# Designing an antibody against isopentenyl-diphosphate delta-isomerase

Our target is isopentenyl-diphosphate delta-isomerase: MEKVILVDERDNIVGTMEKLEAHKKGLLHRAFSILLFNSKGELLLQKRAASKYHSAGLWTNACCSHPLPEESMEHATRRKLLQEMGIDLQPEYAYKFIYKARLDNDLTEHELDHVFTAVFDGTPVINTDEVEAWKYIDIASLKQDIADNPDHYTFWFKLILDHPELALLPV

Our starting antibody Fv, with its heavy chain (HC) and light chain (LC) each numbered sequentially, is: VH: QVQLVQSGAEVKKPGASVKVSCKASGYTSTNYWINWVRQAPGQGLEWMGEILFDSGAAYYDEKFQGRVTMTRDTSISTAYMELSRLRSDDTAVYYCAREQYNTGKYENYWGQGTTVTVSS VL: DIQMTQSPSFLSASVGDRVTITCRASQSVLDFLAWYQQKPEKAPKRLIYKATSLDSGVPSRFSGSGSGTEFTLTISSLQPEDFATYYCQQTLYLYDTFGQGTKLEIK

The two are predicted to dock like this:
Amino acid sequence: MEKVILVDERDNIVGTMEKLEAHKKGLLHRAFSILLFNSKGELLLQKRAASKYHSAGLWTNACCSHPLPEESMEHATRRKLLQEMGIDLQPEYAYKFIYKARLDNDLTEHELDHVFTAVFDGTPVINTDEVEAWKYIDIASLKQDIADNPDHYTFWFKLILDHPELALLPV
Amino acid sequence: QVQLVQSGAEVKKPGASVKVSCKASGYTSTNYWINWVRQAPGQGLEWMGEILFDSGAAYYDEKFQGRVTMTRDTSISTAYMELSRLRSDDTAVYYCAREQYNTGKYENYWGQGTTVTVSS
Amino acid sequence: DIQMTQSPSFLSASVGDRVTITCRASQSVLDFLAWYQQKPEKAPKRLIYKATSLDSGVPSRFSGSGSGTEFTLTISSLQPEDFATYYCQQTLYLYDTFGQGTKLEIK
């Protein structure tokens, strides 16, 4: 089973744990989120597959996942982006933040989330075991759709879009 | 049904440390968090930090980083909060609060509070 | 840092009144917000979690609404036992979690 890196609030490694167990216990662990923009400034979204054990079928950023034990963020972001979206590029670190969200299915998202960005103008080749659909959407239309249909989007995607540091990015 | 019983009132001098205990009665098989919250006289609630009881992992408000330590002893179902280098503005009632998931509901229980007075 | 601001800080109302207390977050907390009641010399008691979910044993005259940055606690018909101080708490971020409180006086 996949393991995640447990951290303290300053991003120091304190151990490892199986991913599902870490979510059941609500332990703080290292995570990342990737935002991909095309040259027109539109954001690439994925729709999570129905088989995901939480937030299935919801729209979110291009990729979100966890580094494996002893895996660098550079390697993890490139690996998962390729695995889920068929996109081979190296995203660039932007900012990080901590959140703790108790989910309805006896799970807790307690993550030190590292946000990465990149430009991508192509067509993803989705892995249908992980991703049900994809689309590009301009930011104004996205914010309007989130306002009208907030239950169609993952909670962490809404946090990422509302985070003060996002407004500071040169995109 | 969970009850939280805290240790008794403490009077301390500036520079000392205090260790408050929070003992749970009633068995539960679920993993849970113990939050520590304090309230100075006439003031609001101030969150200090939390500890996951099973693993002992603790997370603190930055305001208390370096002065607070949260621990537990699983054999006696007791959580502890220790605050060091006390000063007069640490005078407060210190509460423990337990949060747990049980059969589809998030349950929240509070201890009775422990008065800590810091005076020269 | 996130700031949680309650309004009003003080509220005087009569038995039977409908009262509303507002909590504002300096940045979005989605629906990760709880409401607490604290009576003098007592520990707080949670009334509402996840912005709108009523805790067990809490009278149905209490309700919560809102999401994002603006939240309300409503008491539909004030009872004498509702004299207390009310706190909101965001439960998404680690620190600065409580609002400053709203003292409700029954008159």
């Amino acid at each position: 089973m996949e393991k995640v890196i447990l951290v303290d609030e300053r991003d120091n490694i304190v151990g490892t744990m199986e991913k599902l167990e870490a979510h059941k216990k609500g332990l703080l662990h290292r995570a990342f989120s990737i935002l991909l923009f095309n040259s027109k400034g539109e954001l690439l979204l994925q729709k999570r597959a129905a088989s995901k054990y939480h937030s299935a079928g919801l729209w979110t950023n291009a990729c979100c996942s966890h580094p494996l034990p002893e895996e660098s963020m550079e390697h993890a972001t490139r690996r998962k982006l390729l695995q889920e979206m068929g996109i081979d590029l190296q995203p660039e670190y932007a900012y990080k933040f901590i959140y703790k969200a108790r989910l309805d299915n006896d799970l807790t998202e307690h993550e030190l989330d590292h946000v990465f960005t990149a430009v991508f103008d192509g067509t993803p080749v989705i892995n249908t075991d992980e991703v049900e659909a994809w689309k590009y959407i301009d930011i104004a239309s996205l914010k309007q759709d989130i306002a009208d249909n907030p239950d169609h989007y993952t909670f962490w995607f809404k946090l990422i879009l509302d985070h003060p540091e996002l407004a500071l990015l040169p995109v | 049904q969970v009850q939280l019983v805290q240790s008794g009132a403490e009077v301390k001098k500036p520079g000392a440390s205090v260790k408050v205990s929070c003992k749970a009665s009633g068995y539960t098989s679920t993993n849970y968090w113990i939050n520590w919250v304090r309230q100075a006289p006439g003031q609001g609630l101030e969150w200090m930090g939390e500890i996951l009881f099973d693993s002992g992992a603790a997370y603190y408000d930055e305001k208390f980083q370096g002065r607070v330590t949260m621990t537990r002893d699983t054999s006696i179902s007791t959580a502890y909060m220790e605050l060091s280098r006390l000063r007069s503005d640490d005078t407060a009632v210190y509460y423990c609060a337990r949060e747990q998931y049980n059969t589809g509901k998030y349950e929240n229980y509070w201890g009775q509070g422990t008065t800590v007075t810091v005076s020269s | 840092d996130i700031q949680m601001t309650q309004s009003p800080s003080f509220l005087s109302a009569s038995v039977g009144d409908r009262v509303t207390i507002t909590c504002r977050a300096s940045q979005s907390v989605l629906d990760f917000l709880a409401w607490y009641q604290q009576k003098p010399e007592k520990a707080p008691k949670r009334l509402i979690y996840k912005a709108t979910s009523l805790d067990s044993g809490v009278p149905s005259r209490f309700s919560g609404s809102g999401s994002g940055t603006e939240f309300t606690l409503t008491i539909s018909s004030l009872q004498p036992e509702d004299f207390a101080t009310y706190y909101c708490q965001q439960t998404l971020y680690l620190y600065d979690t409580f609002g400053q409180g709203t003292k409700l006086e029954i008159k």

Every structure and outcome here is a computed prediction about the binding interface, and none is a measurement.

## The heavy-chain loops and their neighbours

In round one, we take the starting design as our baseline and make HC Y59R+Y106P. Computed binding goes down.

In the baseline, HC Tyr59 in CDR-H2 hydrogen-bonds to the backbone of target Leu28 and rests against Leu28 and His110. HC Tyr106 in CDR-H3 lies along target Arg102 and bonds to the Leu103 backbone. Both rings and their hydroxyls are now gone, and proline may also bend the loop. The variant cannot be placed reliably on the target, so we can only reason from what is removed.

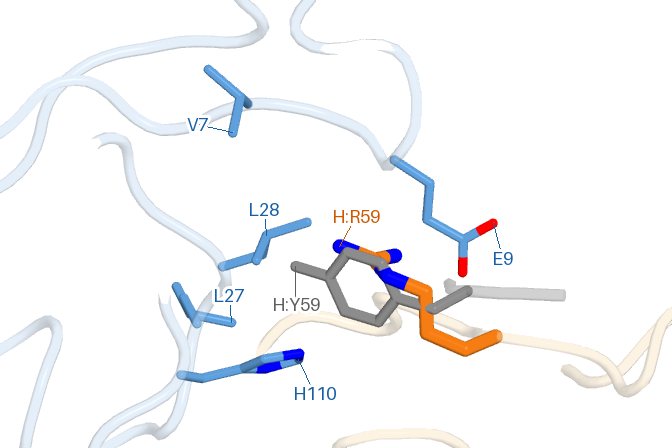
HC Y59R is shown near target Leu27, Leu28 and His110, with the old side chain in gray, the new one in orange and the target's residues in blue. In every panel, a dashed line is a polar contact in that particular model; only those that persist from model to model count as bonds in the text.

Round two, HC E99L+Y101N, is predicted to be harmful.

Both positions are in CDR-H3. HC Glu99 forms a salt bridge with target Arg102, while HC Tyr101 bonds to the backbone of target Asp104 and leans on Asp106. Leucine cannot pair with a charge, and asparagine lacks tyrosine's reach. Either could matter, but the model leaves the new contacts uncertain.

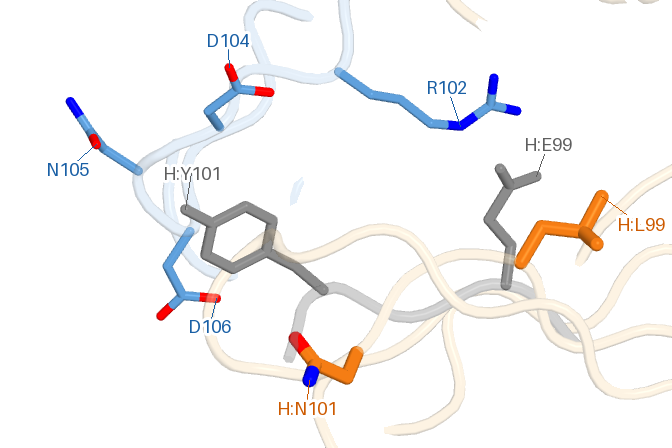
HC E99L+Y101N is shown with target Arg102, Asp104, Asn105 and Asp106.

For round three we have HC S55A + LC L92F, and computed binding falls.

HC Ser55 in CDR-H2 only grazes target Leu27. LC Leu92 in CDR-L3 is more involved, fitting against target Tyr99 and Leu159 while its backbone bonds to that of Lys100. A rigid phenyl ring may be too bulky there, although we have no dependable pose and cannot separate the mutations.

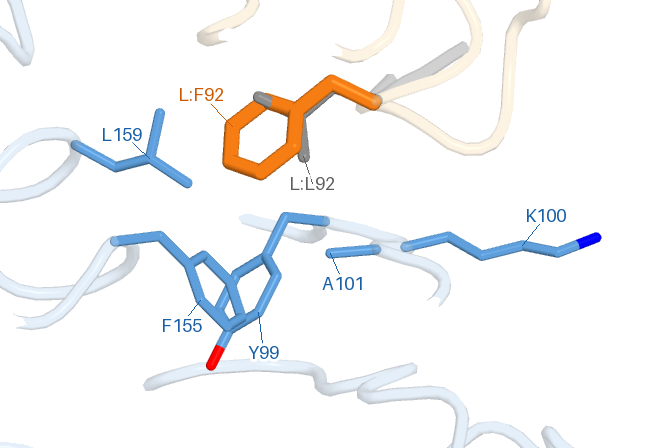
LC L92F is laid onto the earlier design's pose, among target Tyr99, Ala101, Phe155 and Leu159.

With HC D54Q+Y106Q in round four, computed binding goes down.

HC Asp54 in CDR-H2 pairs with the positive charge of target Lys25, and HC Tyr106 offers target Arg102 a flat face. Glutamine has neither the charge nor the ring, which plausibly explains the loss. Where the new side chains settle is unresolved.

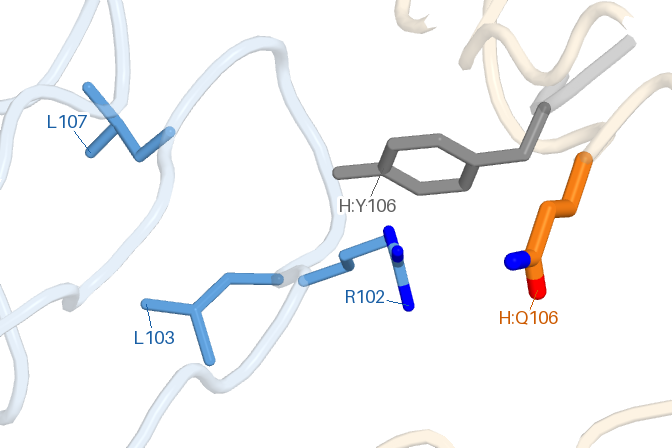
HC Y106Q appears beside target Arg102, Leu103 and Leu107.

Round five brings HC E99Q+Y101R, a pair predicted to be harmful.

Glutamine keeps the shape of HC Glu99 but gives up the charge that attracts target Arg102. Arginine might seem a good match for target Asp104 and Asp106, yet it replaces the tyrosine already touching them. The modelled complex is unreliable, so we can say only that any new attraction appears not to cover the losses.

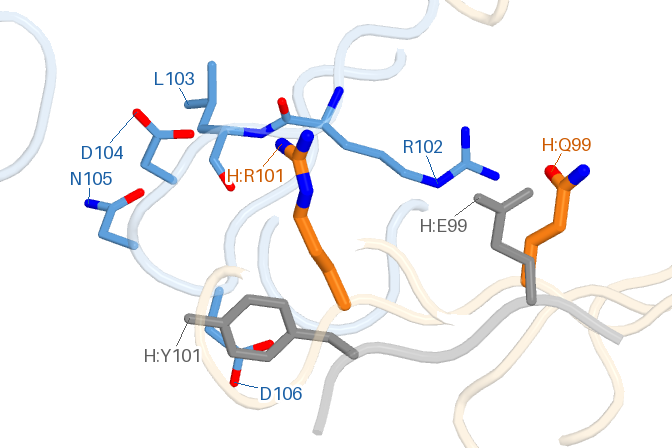
HC E99Q+Y101R is overlaid on the earlier design's pose, alongside target Arg102 through Asp106.

In round six, HC L52V+E99L sends computed binding down.

HC Leu52 in CDR-H2 makes a hydrophobic contact with target Leu27, which the shorter valine may not reach. No clear binding arrangement emerges to confirm that. Notice that every variant removing the HC Glu99 salt bridge has lost ground, though always with a second mutation present.

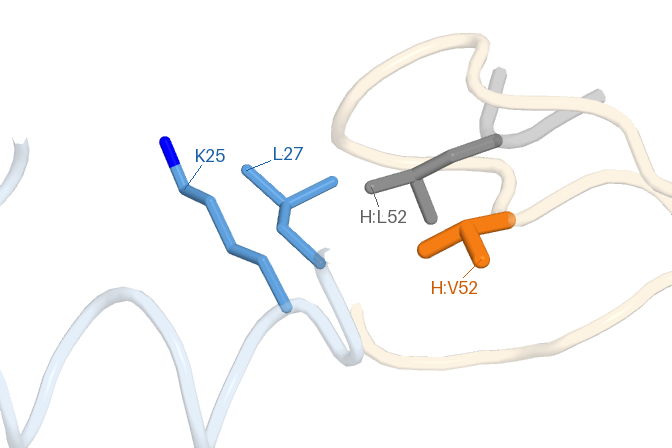
HC L52V is shown next to target Lys25 and Leu27.

## The CDR1 loops

Round seven is a single mutation, LC S28H, and it is predicted to be harmful.

LC Ser28 in CDR-L1 sits close against target Asp162 and hydrogen-bonds to it. Histidine can also form hydrogen bonds, but its ring may not fit where a small hydroxyl does. The effect belongs to this position, though the variant's uncertain placement leaves the reason open.

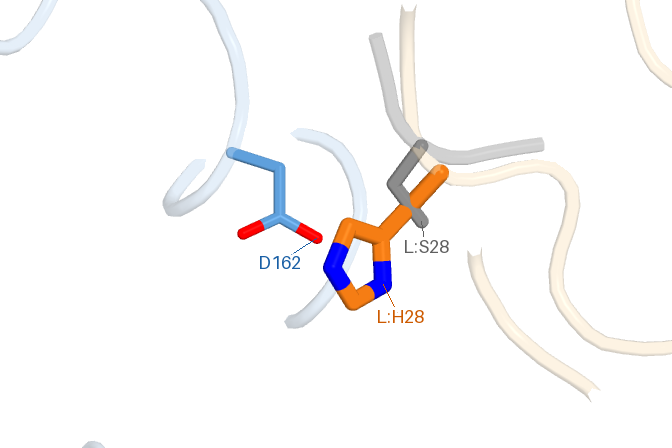
LC S28H is shown with target Asp162.

Round eight combines HC N31I+Y101L. Computed binding drops.

HC Asn31 in CDR-H1 has no consistent partner, so suspicion falls on HC Tyr101, whose bond to the target Asp104 backbone a leucine side chain could not make. That remains a guess, since the mutations come together and the new pose is unsettled. Our baseline is still the starting design.

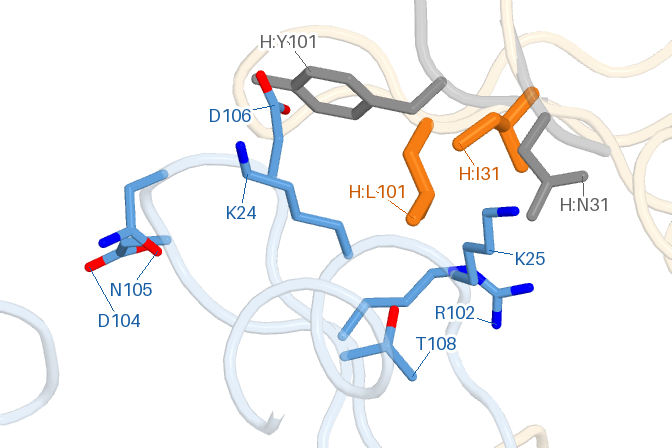
HC N31I+Y101L appears with target residues including Lys24, Lys25, Asp104 and Asp106.

## CDR-L3 and the target's strand

Round nine is LC L92I, and computed binding goes up sharply.

Isoleucine keeps leucine's contacts with target Tyr99 and Leu159, along with the backbone bond to Lys100. It also reaches target Ala101 and Phe155, and next door LC Tyr93 picks up target Phe97. Leucine and isoleucine have the same atoms, so the likely explanation is shape: branching nearer the backbone seems to fill this hydrophobic patch more snugly. This becomes our baseline.

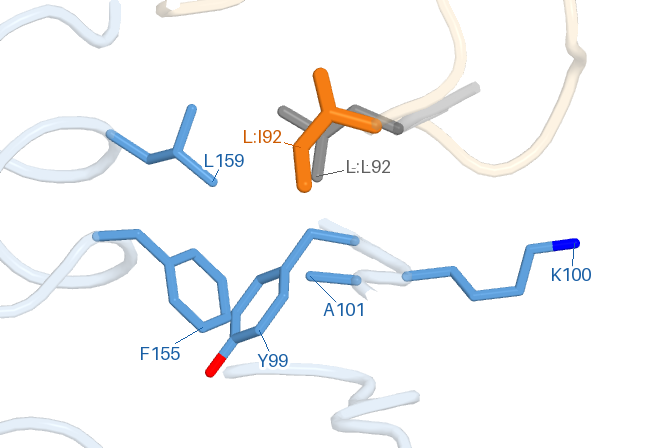
LC L92I is shown among target Tyr99, Lys100, Ala101, Phe155 and Leu159.

In round ten, HC N102S + LC L94Q is predicted to be helpful.

LC Leu94 touches target Glu9 and Ile98. Glutamine keeps those contacts, adds hydrogen bonds to target Glu9 and His110, and bonds through its backbone to target Lys100. In CDR-H3, HC Ser102 bonds to target Asp106, where asparagine had no stable partner.

Elsewhere, HC Asn31, Trp33 and Glu50 settle against target Asp106, Thr108 and Lys100, respectively. HC Asp54 loses its salt bridge to target Lys25, and LC Ile92 lets go of target Tyr99. The gains apparently outweigh those losses, and we carry both mutations forward without knowing how they share the credit.

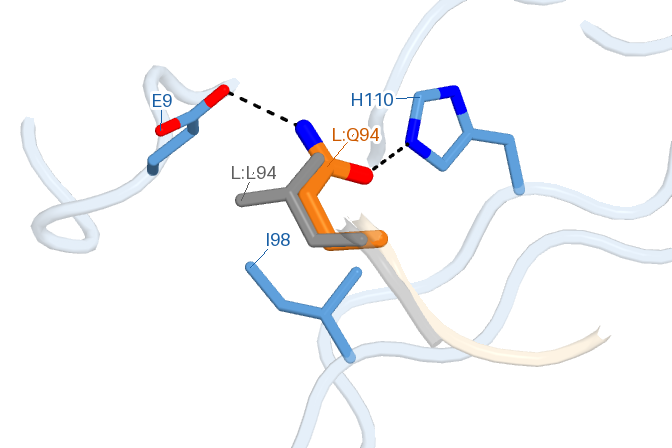
LC L94Q is shown with target Glu9, Ile98 and His110.

Round eleven makes LC L30I+I92L, and computed binding goes down steeply.

LC Leu30 in CDR-L1 lies against Phe155, Lys158 and Leu159 on a target helix, and isoleucine there loses Lys158. Leucine at LC 92 gives up target Ala101 and Phe155. The heavy chain also sheds contacts with target Lys25, Asp106 and Thr108, though it gains one with Glu9. Round nine suggests that the reversal at LC 92 accounts for much of the damage. The share from LC 30 is unknown, and we keep neither mutation.

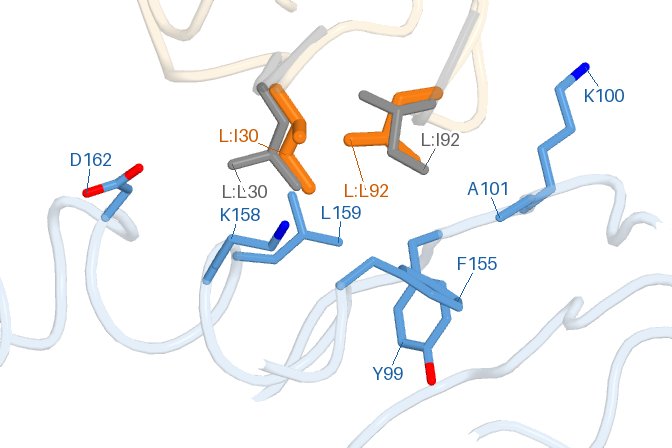
LC L30I+I92L appears against target Ala101, Phe155, Lys158 and Leu159.

LC Q94L+Y95L, in round twelve, is predicted to be very harmful.

In the baseline, LC Gln94 and Tyr95 both hydrogen-bond to target Glu9. Afterwards, LC Leu94 merely brushes target Lys100, and LC Leu95 holds on to nothing consistently. HC Gln100 and Tyr101 also lose their bonds to target Asp106. The likely lesson is that a carboxylate needs hydrogen-bond donors, which leucine side chains lack.

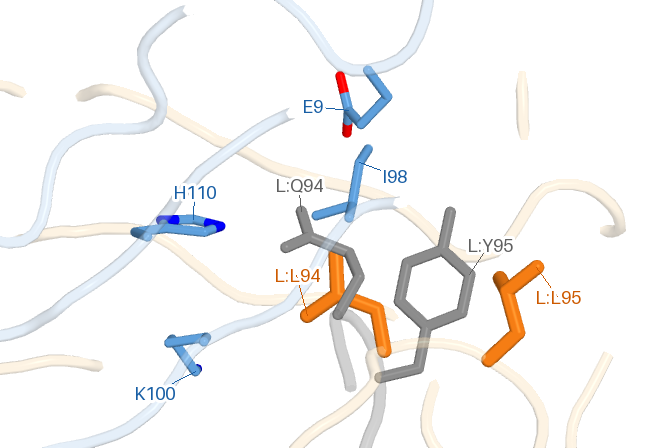
LC Q94L+Y95L is shown near target Glu9, Ile98, Lys100 and His110.

Round thirteen pairs HC N31R + LC Q94I. Computed binding falls a long way.

HC Arg31 stays on target Asp106 and extends to Lys24. LC Ile94 still touches target Glu9 and Ile98, but glutamine's hydrogen bonds vanish, as does the bond from LC Tyr95 to target Glu9. So packing alone seems insufficient at LC 94, although the arginine may carry its own cost. The baseline remains the design from round ten.

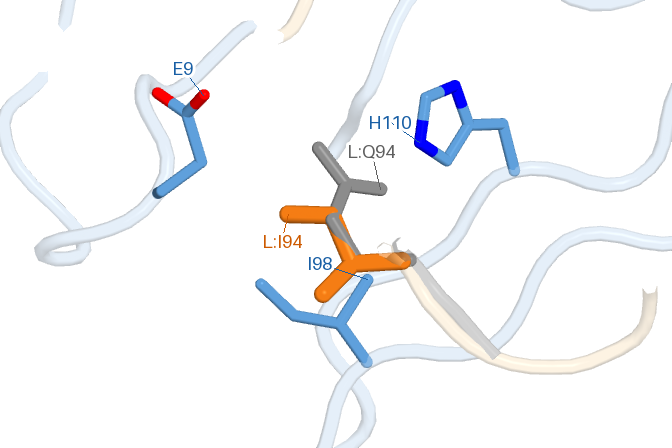
LC Q94I appears beside target Glu9, Ile98 and His110.

## The heavy-chain face and the hydrophobic patch

With HC W33Y+Q100R in round fourteen, computed binding goes up.

HC Trp33 in CDR-H1 touches target Gly26, Arg102 and Thr108. Tyrosine gives up Gly26, keeps a ring against Arg102 and hydrogen-bonds to Thr108. In CDR-H3, the hydrogen bond from HC Gln100 to target Asp106 becomes a salt bridge from arginine, a sensible partner for an acidic loop. Either mutation could be responsible, and both join the baseline.

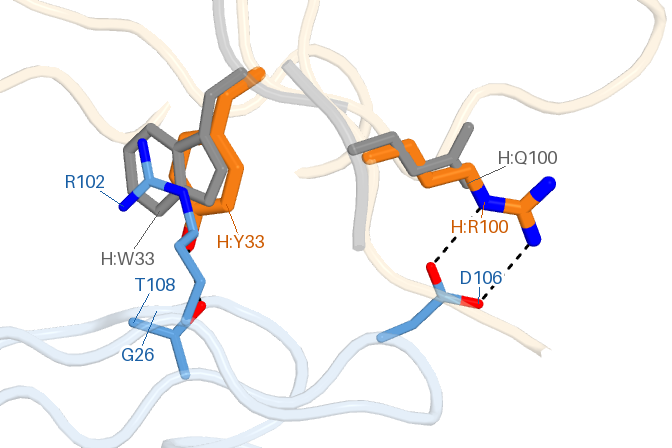
HC W33Y+Q100R is shown with target Gly26, Arg102, Asp106 and Thr108.

Round fifteen, HC Y59P + LC I92M, is predicted to be strongly harmful.

Proline cannot reproduce the bond from HC Tyr59 to the target Leu28 backbone, and it may distort CDR-H2. Methionine is hydrophobic but lacks the branch that seems to seat LC Ile92 against target Ala101, Phe155 and Leu159. These are inferences, because the variant yields no trustworthy complex. The baseline stands.

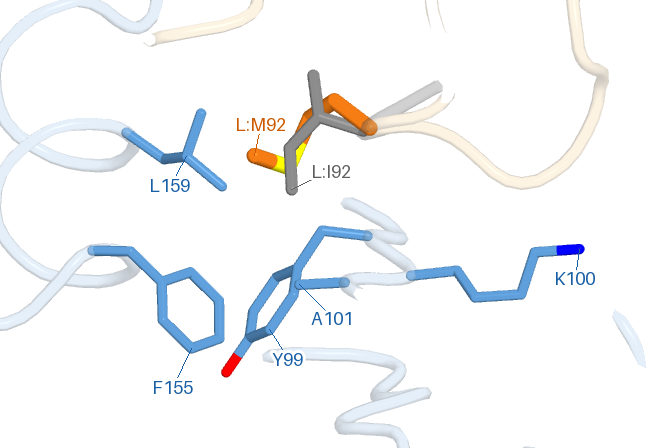
LC I92M is shown among target Tyr99, Ala101, Phe155 and Leu159.

## The whole interface

The best design overall comes from round fourteen and carries HC W33Y+Q100R+N102S and LC L92I+L94Q. Its computed binding is far above that of the start, and its interface is predicted with confidence.

Here is its sequence: VH: QVQLVQSGAEVKKPGASVKVSCKASGYTSTNYYINWVRQAPGQGLEWMGEILFDSGAAYYDEKFQGRVTMTRDTSISTAYMELSRLRSDDTAVYYCARERYSTGKYENYWGQGTTVTVSS VL: DIQMTQSPSFLSASVGDRVTITCRASQSVLDFLAWYQQKPEKAPKRLIYKATSLDSGVPSRFSGSGSGTEFTLTISSLQPEDFATYYCQQTIYQYDTFGQGTKLEIK

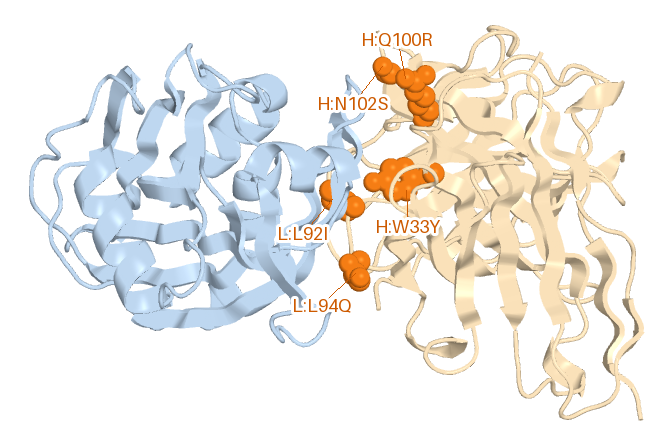
The final complex is shown with the target in pale blue, the binder in pale orange and the side chains that differ from the start as orange spheres.

So what does this target want? At its hydrophobic patch of Ala101, Phe155 and Leu159, the predictions favor a closely fitted shape. Isoleucine at LC 92 is the one gain we can assign to a single mutation, and LC Leu30 and Phe32 share that surface. Nearby, target Asp162 is better served by a small serine at LC 28 than by histidine.

Around target Glu9 and His110, the predictions favor hydrogen-bonding side chains, namely LC Gln94 and Tyr95, with HC Tyr59 reaching the target Leu28 backbone.

From target Lys100 to Thr108, they favor complementary charges flanked by aromatic rings. HC Glu50, HC Glu99 and LC Asp96 meet the target's basic Lys100 and Arg102, while HC Arg100 and Ser102 meet its Asp106. HC Tyr33, Tyr101 and Tyr106 line the same stretch.

Most of the warnings come from paired mutations, so hold them more loosely. The predictions argue against hydrophobic replacements for the donors facing target Glu9, against neutralizing HC Glu99, and against giving up the tyrosines at HC 59, 101 and 106. And at LC 92, they warn us not to treat one hydrophobic side chain as interchangeable with another.